The target is a cupin domain-containing protein from unclassified Halobacteriales.

Target sequence, which may be one domain of the protein: MSEQASTPQIRRVEDIEYESVGAADGMEKGVLVGEEHGAPNLAIRRFTLAPGGSVPRHTNEIEHEQYVLEGEYVVGIDDTEYTVSAGDTLHIPAGVVHWYRNEGDEQGAFLCAVPTGDDEIKLVE

Starting minibinder sequence: GLSPREQKSEAFFNFMESYRQFVKNGGDEKSFEKLQKAAQTFALLYGYAEELKQNGGKLTRKQIREIAKKYMKQLQ

A model of the two together, with the target as the first chain:
């Protein structure tokens, strides 16, 4: 299979569209660059987690690598809770249960890098 | 007992994982029965109570698939 050529992109901060993550409380997601912008292999997203916000326990079919941009909040990974803060890096393997809780007074935020591609549900359709 | 947040988190997890197992098992009746029970608890906590009322206390297969796909995409 030949590789598809990509065109260079600069994504300006004011052009990033954020959407609420309905499964979570107080989380917004912005796709900084990804497949819809011509990035064939990786997507970078920025998530914000409001004070008091939370994300329920869930798994993903793909791994996630995260870099904490702002704040201090709790991340649960399997049976362990971690307090993370700006500058920390996380690796969440595919299939591993995780969740988030921001018990502080300041917004949390992180970058999240993921492989591009469809999850198992999209492939079945 | 579990806090409201913990109850929602557990209900979400159980629903999504039951859905994954249902798909993995090829949509068989046993896994669908388990999925339907998880979906009912999830629906009450995630704002789908009206859908339950309209469908005799259940979510339809179509509703379950559409809801599960939406949340998988959101949390991917």
């Amino acid at each position: 299979m030949s590789e598809q050529a990509s065109t260079p992109q600069i994504r300006r901060v004011e052009d990033i569209e954020y959407e609420s993550v309905g499964a979570a409380d107080g989380m917004e997601k912005g796709v900084l660059v990804g497949e819809e912008h011509g990035a064939p292999n990786l997507a970078i997203r920025r998530f914000t987690l409001a004070p008091g916000g939370s994300v329920p326990r869930h798994t993903n079919e793909i791994e996630h690598e995260q870099y904490v941009l702002e704040g201090e909040y709790v991340v649960g990974i399997d049976d362990t809770e971690y307090t993370v803060s700006a500058g920390d890096t996380l690796h969440i393997p595919a299939g591993v249960v995780h969740w988030y809780r921001n018990e502080g007074d300041e917004q949390g935020a992180f970058l999240c890098a993921v492989p591009t591609g469809d999850d198992e549900i999209k492939l079945v359709e | 007992g579990l806090s409201p947040r913990e109850q929602k988190s557990e209900a979400f997890f159980n629903f999504m994982e039951s859905y994954r197992q249902f798909v993995k098992n090829g949509g068989d009746e046993k896994s669908f029965e388990k999925l339907q029970k998880a979906a009912q608890t999830f629906a009450l906590l995630y704002g789908y109570a009206e859908e339950l009322k309209q469908n005799g206390g259940k979510l339809t297969r179509k509703q379950i698939r559409e809801i599960a796909k939406k949340y998988m995409k959101q949390l991917q």

All structures here are computed, and every effect on binding is a prediction drawn from them rather than a measurement.

What happens when the starting binder receives F12L? The substitution is predicted to be harmful. Phe12, in the binder's first helix, rests against target Ala23, Pro56 and His58, whereas leucine reaches only Pro56. Contacts elsewhere both form and break, but the likeliest explanation is that the smaller side chain cannot cover the surface the aromatic ring spans. The starting design remains the running best.

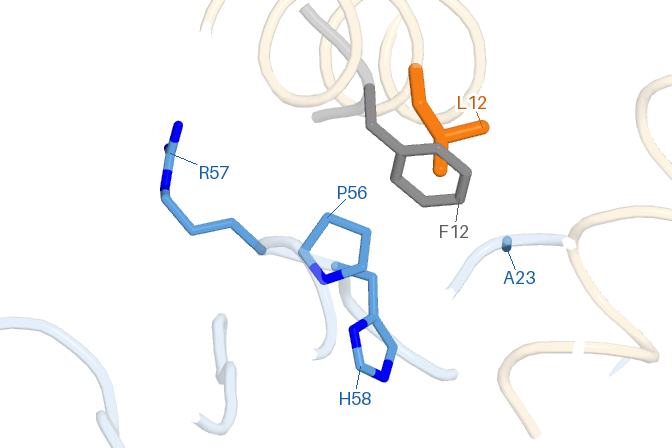
F12L beside target Ala23, Pro56, Arg57 and His58, with the old side chain gray, the new one orange and target residues blue. These views use one predicted model apiece and draw its polar contacts as dashes; the text goes by what most predictions agree on, which may be fewer bonds.

How does the binder fare with R5E+F12L+F13H, all in its first helix? The combination is predicted to be very harmful and is dropped. Originally, binder Arg5 lies against target Ser54 and Arg101, Phe12 covers the patch around target Pro56, and Phe13 meets target Arg57 and Val97. The variant cannot be placed reliably on the target, so its new contacts are unknown. Losing both phenylalanines plausibly removes much hydrophobic packing, though no single substitution can be blamed for the size of the loss.

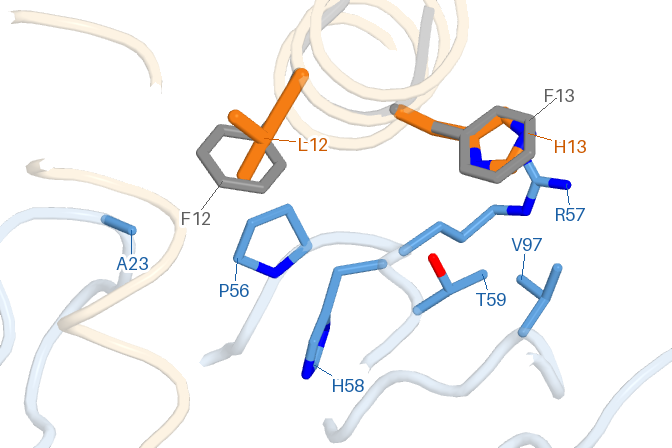
F12L and F13H, laid onto the earlier design's pose, with target Ala23, Pro56, Arg57, His58, Thr59 and Val97.

What does Q74R do in the binder's C-terminal loop? It is predicted to be very harmful, so glutamine stays. Binder Gln74 sits against target Val21 and hydrogen-bonds to the backbone of Gly22 and Ala23. With arginine, no trustworthy arrangement of the complex emerges. A longer, positively charged side chain may be unable to make the same close fit with this target loop.

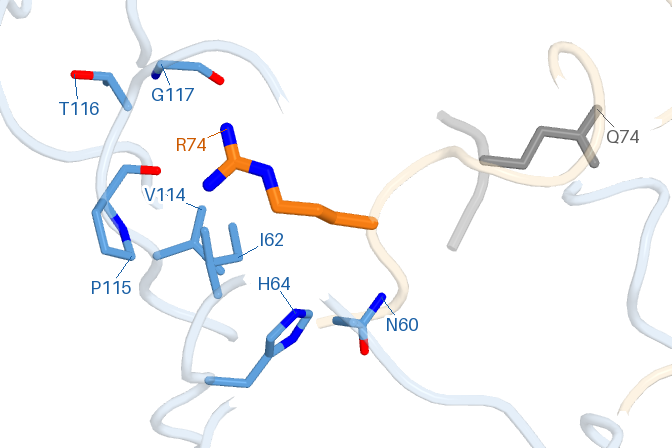
Q74R, laid onto the earlier design's pose, near target residues including Asn60, Ile62, His64 and Val114.

How does M16Q, in the first helix, affect the design? This substitution is predicted to be helpful. Binder Met16 has no consistent contact with the target, but glutamine lies against target His58 and Thr59 and hydrogen-bonds to the Thr59 backbone. Its amide appears to give an idle position a polar partner. Binder Arg20 and Leu75 also gain packing against target Thr59 and Val55, respectively, while the backbone of binder Lys73 loses its hydrogen bond to target Lys29. The variant becomes the running best.

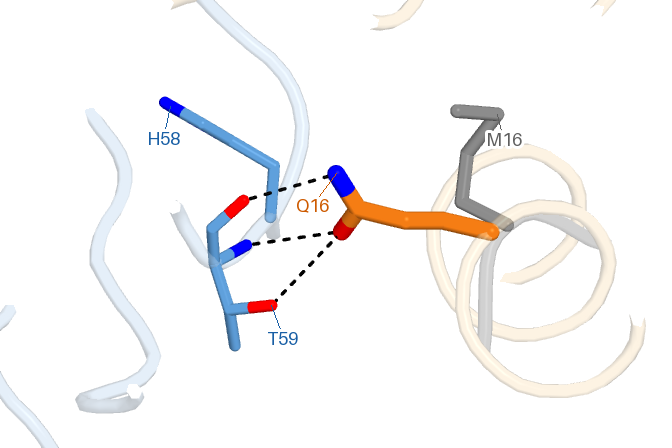
M16Q beside target His58 and Thr59.

With Gln16 in place, what follows from the charge reversal K73D? It is predicted to be harmless, but brings no gain and is not kept. Whether lysine or aspartate, this binder loop residue only grazes target Lys29. In this version of the binder, its charge seems to have little to act on.

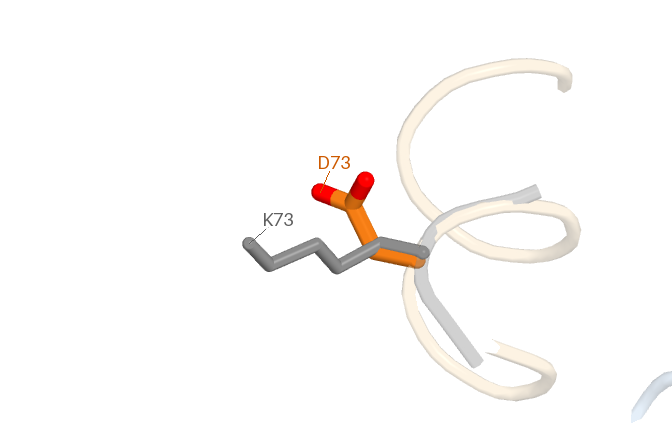
K73D, with no target residue close enough to be drawn.

What is the effect of V23D, which puts a charge into the first helix? The prediction is that it is harmless, and the running best is unchanged. Binder Val23 just brushes target Lys122, while aspartate settles against target Val124. Binder Gln74 and Gln76 also pick up contacts with target Gly22 and Asp119, respectively. Position 23 probably lies at the rim of the interface, where a charged group can stay in water.

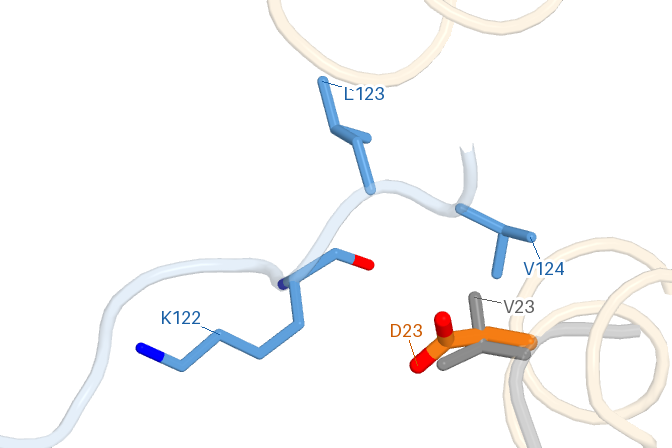
V23D beside target Lys122, Leu123 and Val124.

How does the first helix take S9Q? The substitution is predicted to be very harmful, and serine is retained. Binder Ser9 tucks against target Pro56 and hydrogen-bonds to the backbone of Arg57. The glutamine variant has no dependable placement from which to read contacts. Glutamine can form hydrogen bonds too, so size is the likely problem: serine's short reach suggests that the helix passes very close to the target here.

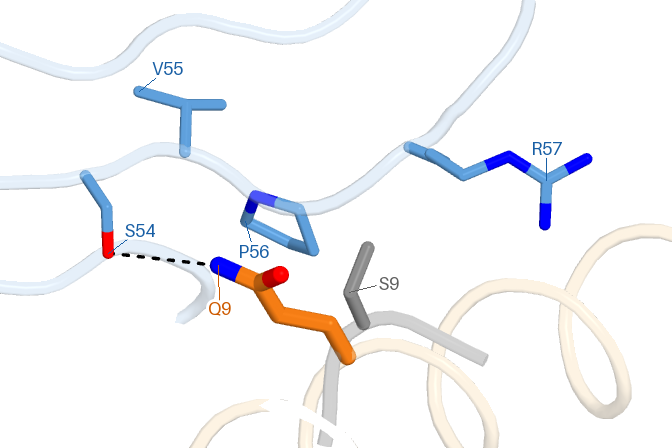
S9Q with target Ser54, Val55, Pro56 and Arg57.

What comes of I64V, in the binder's fourth helix? It is predicted to be harmful and is discarded. Neither isoleucine nor valine touches the target consistently. Next door, binder Arg65 loses its packing against target Leu123, although binder Tyr46 and Leu75 gain contacts with target Ala23 and Val21. These shifts do not clearly explain the result; altered packing within the binder is one possibility.

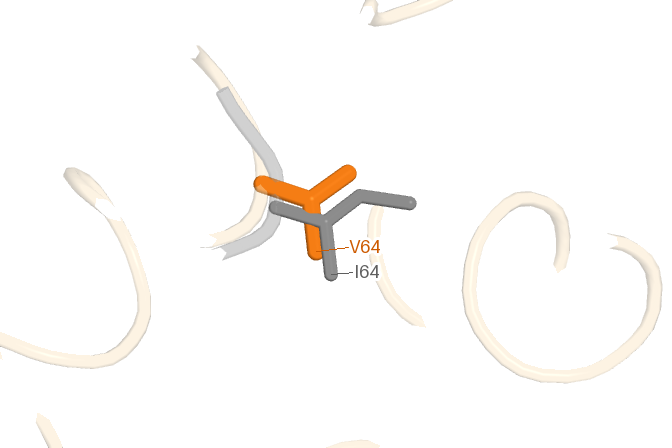
I64V, with no target residue near enough to be shown.

What does Q74R do now that the binder carries Gln16? Once more it is predicted to be very harmful, and Gln74 stays. Arginine leaves glutamine's site at target Val21, Gly22 and Ala23 to lie against target Ile62, His64 and Asp119 and hydrogen-bond to the Gly117 backbone. This puts its positive charge near target Arg45. Binder Gln76 gains hydrogen bonds, but binder Tyr46 and Leu75 both lose touch with target Ala23. The new contacts apparently cannot make up for releasing that loop and crowding like charges.

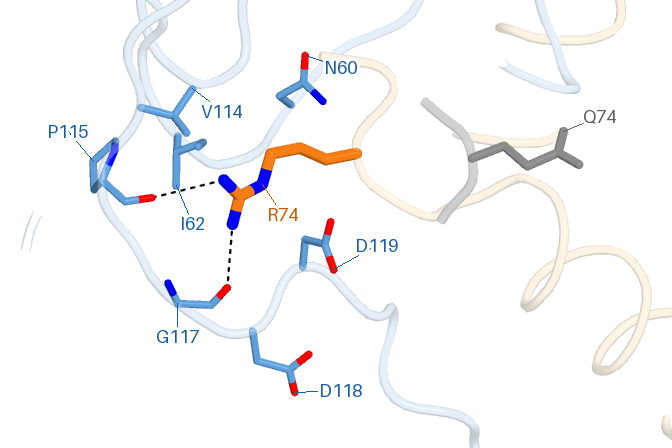
Q74R, with the old binder laid onto the new pose, near target residues including Asn60, Ile62, Gly117 and Asp119.

What changes when F22Y adds a hydroxyl group in the first helix? This variant is predicted to be harmless, about level with the running best, which it does not replace. Binder Phe22 only skims target Val124, and tyrosine makes fuller contact with it. That extra packing seems too modest to matter alone.

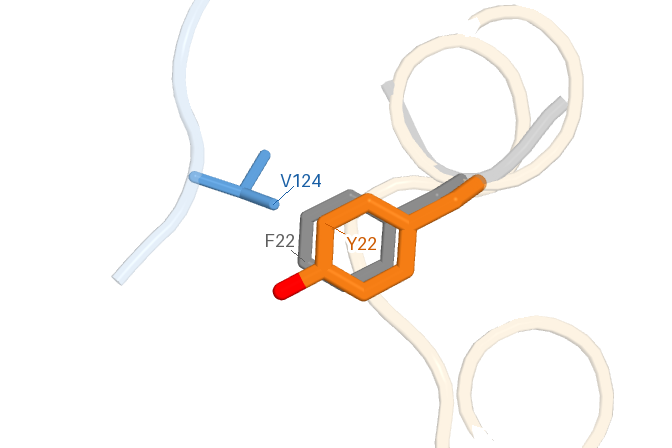
F22Y beside target Val124.

How does F13M compare with the running best? Methionine is predicted to be harmful at this first-helix position, so Phe13 remains. It preserves the contacts with target Arg57 and Val97 and adds His58, and binder Tyr19 gains a hydrogen bond to the backbone of target Lys122. However, the salt bridge between binder Glu10 and target Arg57 disappears. The flat phenyl ring may support that arginine better than a flexible chain does.

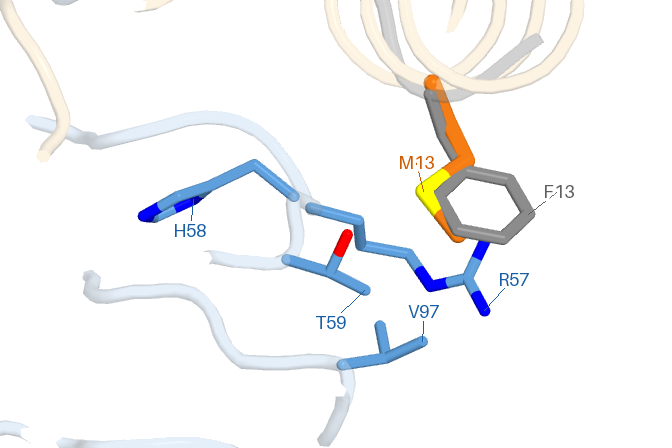
F13M among target Arg57, His58, Thr59 and Val97.

What results from S9A+K73E+Q74E, spanning the first helix and the C-terminal loop? Together they are predicted to be harmful, and none is carried forward. Binder Ala9 still touches target Pro56 but lacks the hydroxyl that bonds to the Arg57 backbone, and binder Glu10 loses its salt bridge to that arginine. Binder Glu73 gains contact with target Ile121, while Glu74 keeps glutamine's contacts and adds a backbone hydrogen bond to target Lys29. The losses around target Arg57 make S9A a suspect, though this variant does not isolate it.

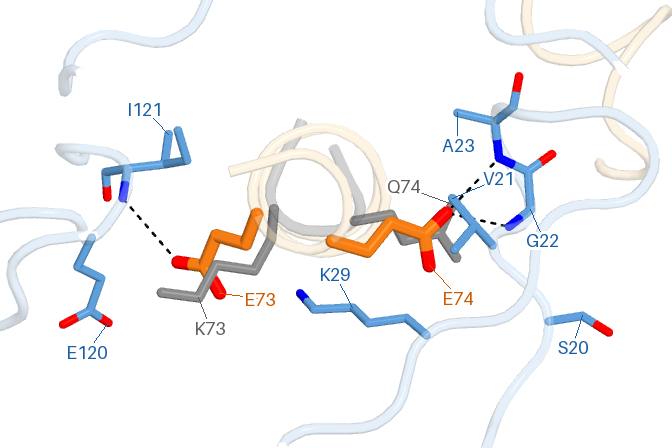
Q74E and K73E near target residues including Val21, Gly22, Ala23, Lys29 and Ile121.

What if Q16L makes position 16 hydrophobic again? The change is predicted to be harmful, and glutamine is kept. Leucine gives up the packing against target His58 and Thr59 and the hydrogen bond to the Thr59 backbone. Binder Arg20, Tyr46 and Arg65 lose contacts as well. Since neither leucine nor the original methionine engages the target steadily, the polar amide is probably what suits this site.

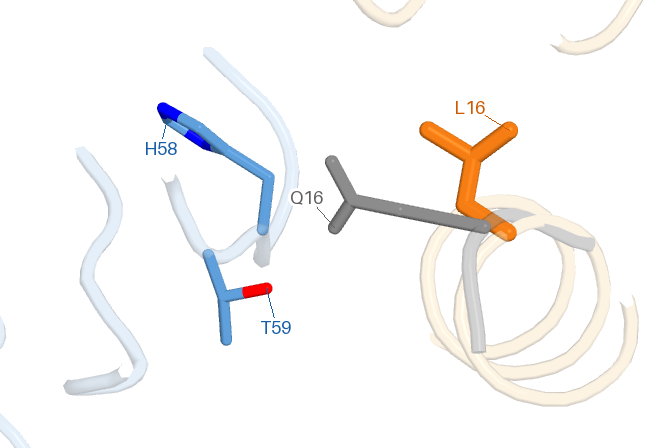
Q16L beside target His58 and Thr59.

How does the design respond to F22Y+R65Y+Q76D? The set is predicted to be helpful and joins M16Q in the running best. Binder Tyr22 lies against target Val124, which phenylalanine hardly reaches, and hydrogen-bonds to its backbone. In the fourth helix, Tyr65 trades arginine's polar links to target Val124 and Glu125 for broader packing along Ile121, Lys122 and Leu123. The terminal Asp76 keeps its backbone hydrogen bond to target Arg45 but sits near the like charge of target Asp119. Binder Tyr19 also gains a hydrogen bond to the backbone of target Lys122. Better coverage of the target's tail may explain the gain, but the credit belongs to the set.

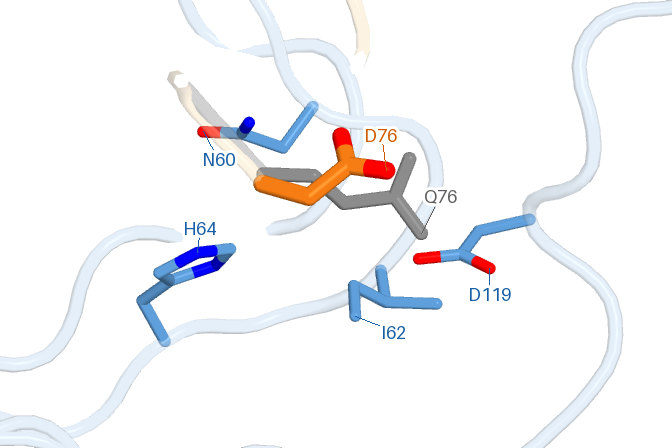
Q76D with target Asn60, Ile62, His64 and Asp119.

What does Q74E do alone on this new running best? It is predicted to be harmless, with no advantage, so Gln74 stays. Glutamate rests against target Val21 and hydrogen-bonds to the backbone of Gly22 and Ala23, just as glutamine does. Set beside the arginine variants, this suggests that the site accepts a neutral or negative side chain of glutamine's size and shape.

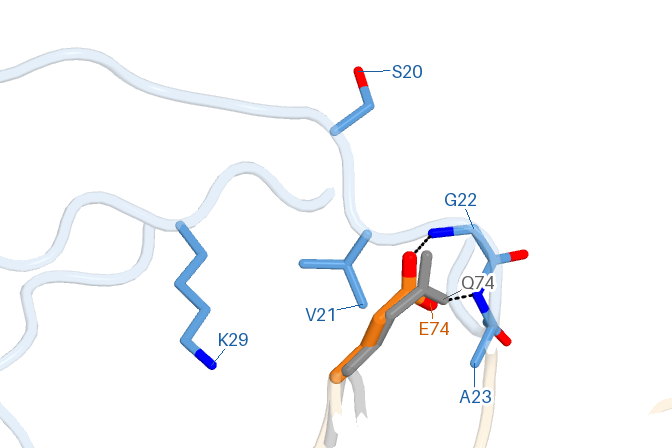
Q74E beside target Ser20, Val21, Gly22, Ala23 and Lys29.

How does K73D fare alongside Tyr22, Tyr65 and Asp76? Here it is predicted to be helpful, and the variant becomes the running best. Binder position 73 loses a salt bridge to target Asp119 and puts a like charge near it, while gaining contact with target Ile121. That local trade hardly explains the result, but binder Asp76 also shifts: it leaves target Asp119, meets Phe47 and exchanges its backbone hydrogen bond to Arg45 for packing and a salt bridge. The benefit may therefore be indirect, which would fit the lack of effect when position 76 is glutamine.

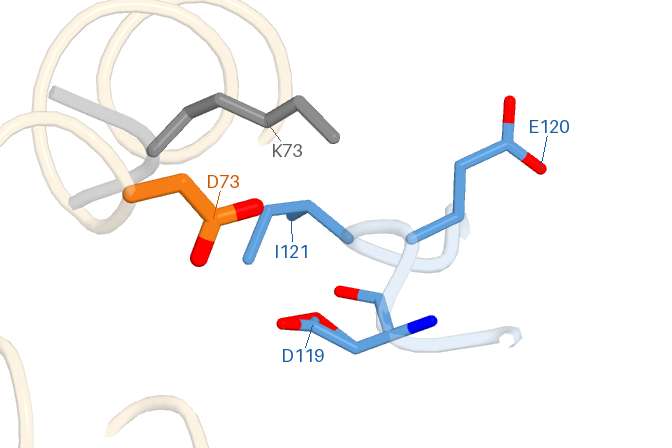
K73D beside target Asp119, Glu120 and Ile121.

What happens when F13W enlarges the ring at binder position 13? Tryptophan is predicted to be harmful and is not adopted. It retains the contacts with target Arg57 and Val97 and adds His58 and Thr59. Meanwhile, binder Gln74 loses its hydrogen bond to the backbone of target Ala23, and binder Leu75 comes away from target Val55 and Pro56. The bulkier ring seems to gain local contact at the cost of unseating the binder's loop.

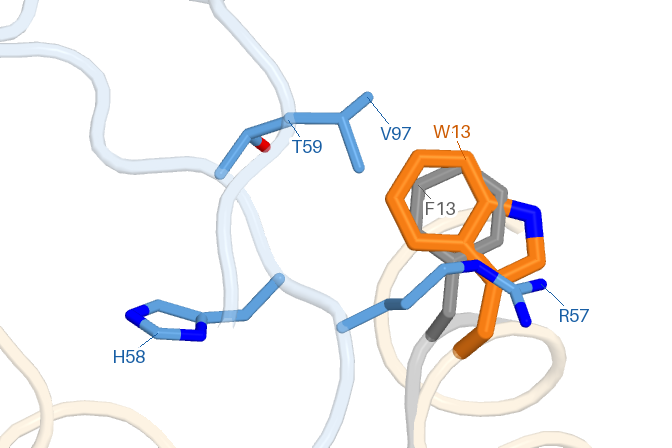
F13W among target Arg57, His58, Thr59 and Val97.

The overall best design carries M16Q+F22Y+R65Y+K73D+Q76D. Together these substitutions are predicted to be very helpful relative to the start, and the interface is modelled with confidence.

Final sequence: GLSPREQKSEAFFNFQESYRQYVKNGGDEKSFEKLQKAAQTFALLYGYAEELKQNGGKLTRKQIYEIAKKYMDQLD

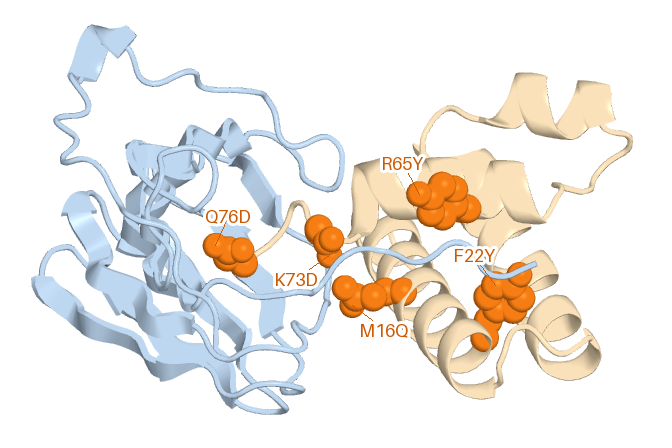
The whole final complex, with the target pale blue, the binder pale orange and the side chains that differ from the start as orange spheres.

For this target, the predictions favor a binder helix fitted closely along target Pro56 to Glu61. That means a small, hydrogen-bonding serine at binder position 9, phenylalanines at 12 and 13, and glutamine at 16 to reach the backbone of target Thr59. Binder Glu10 and Arg20 add salt bridges to target Arg57 and Glu61, though neither is tested by substitution. Along the target's tail, Ile121 to Val124, the favored design places tyrosines at binder positions 19, 22 and 65, the latter two showing a benefit only in combination with Asp76.

In the binder's C-terminal loop, the predictions favor glutamine or glutamate at 74 against the backbone of target Gly22 and Ala23, and aspartates at both 73 and 76, with the latter paired to target Arg45. They argue against arginine at binder position 74, a long side chain such as glutamine at 9, leucine at 12, methionine or leucine at 16, methionine or tryptophan at 13, and trimming Ile64 to valine, even though that residue has no steady contact with the target.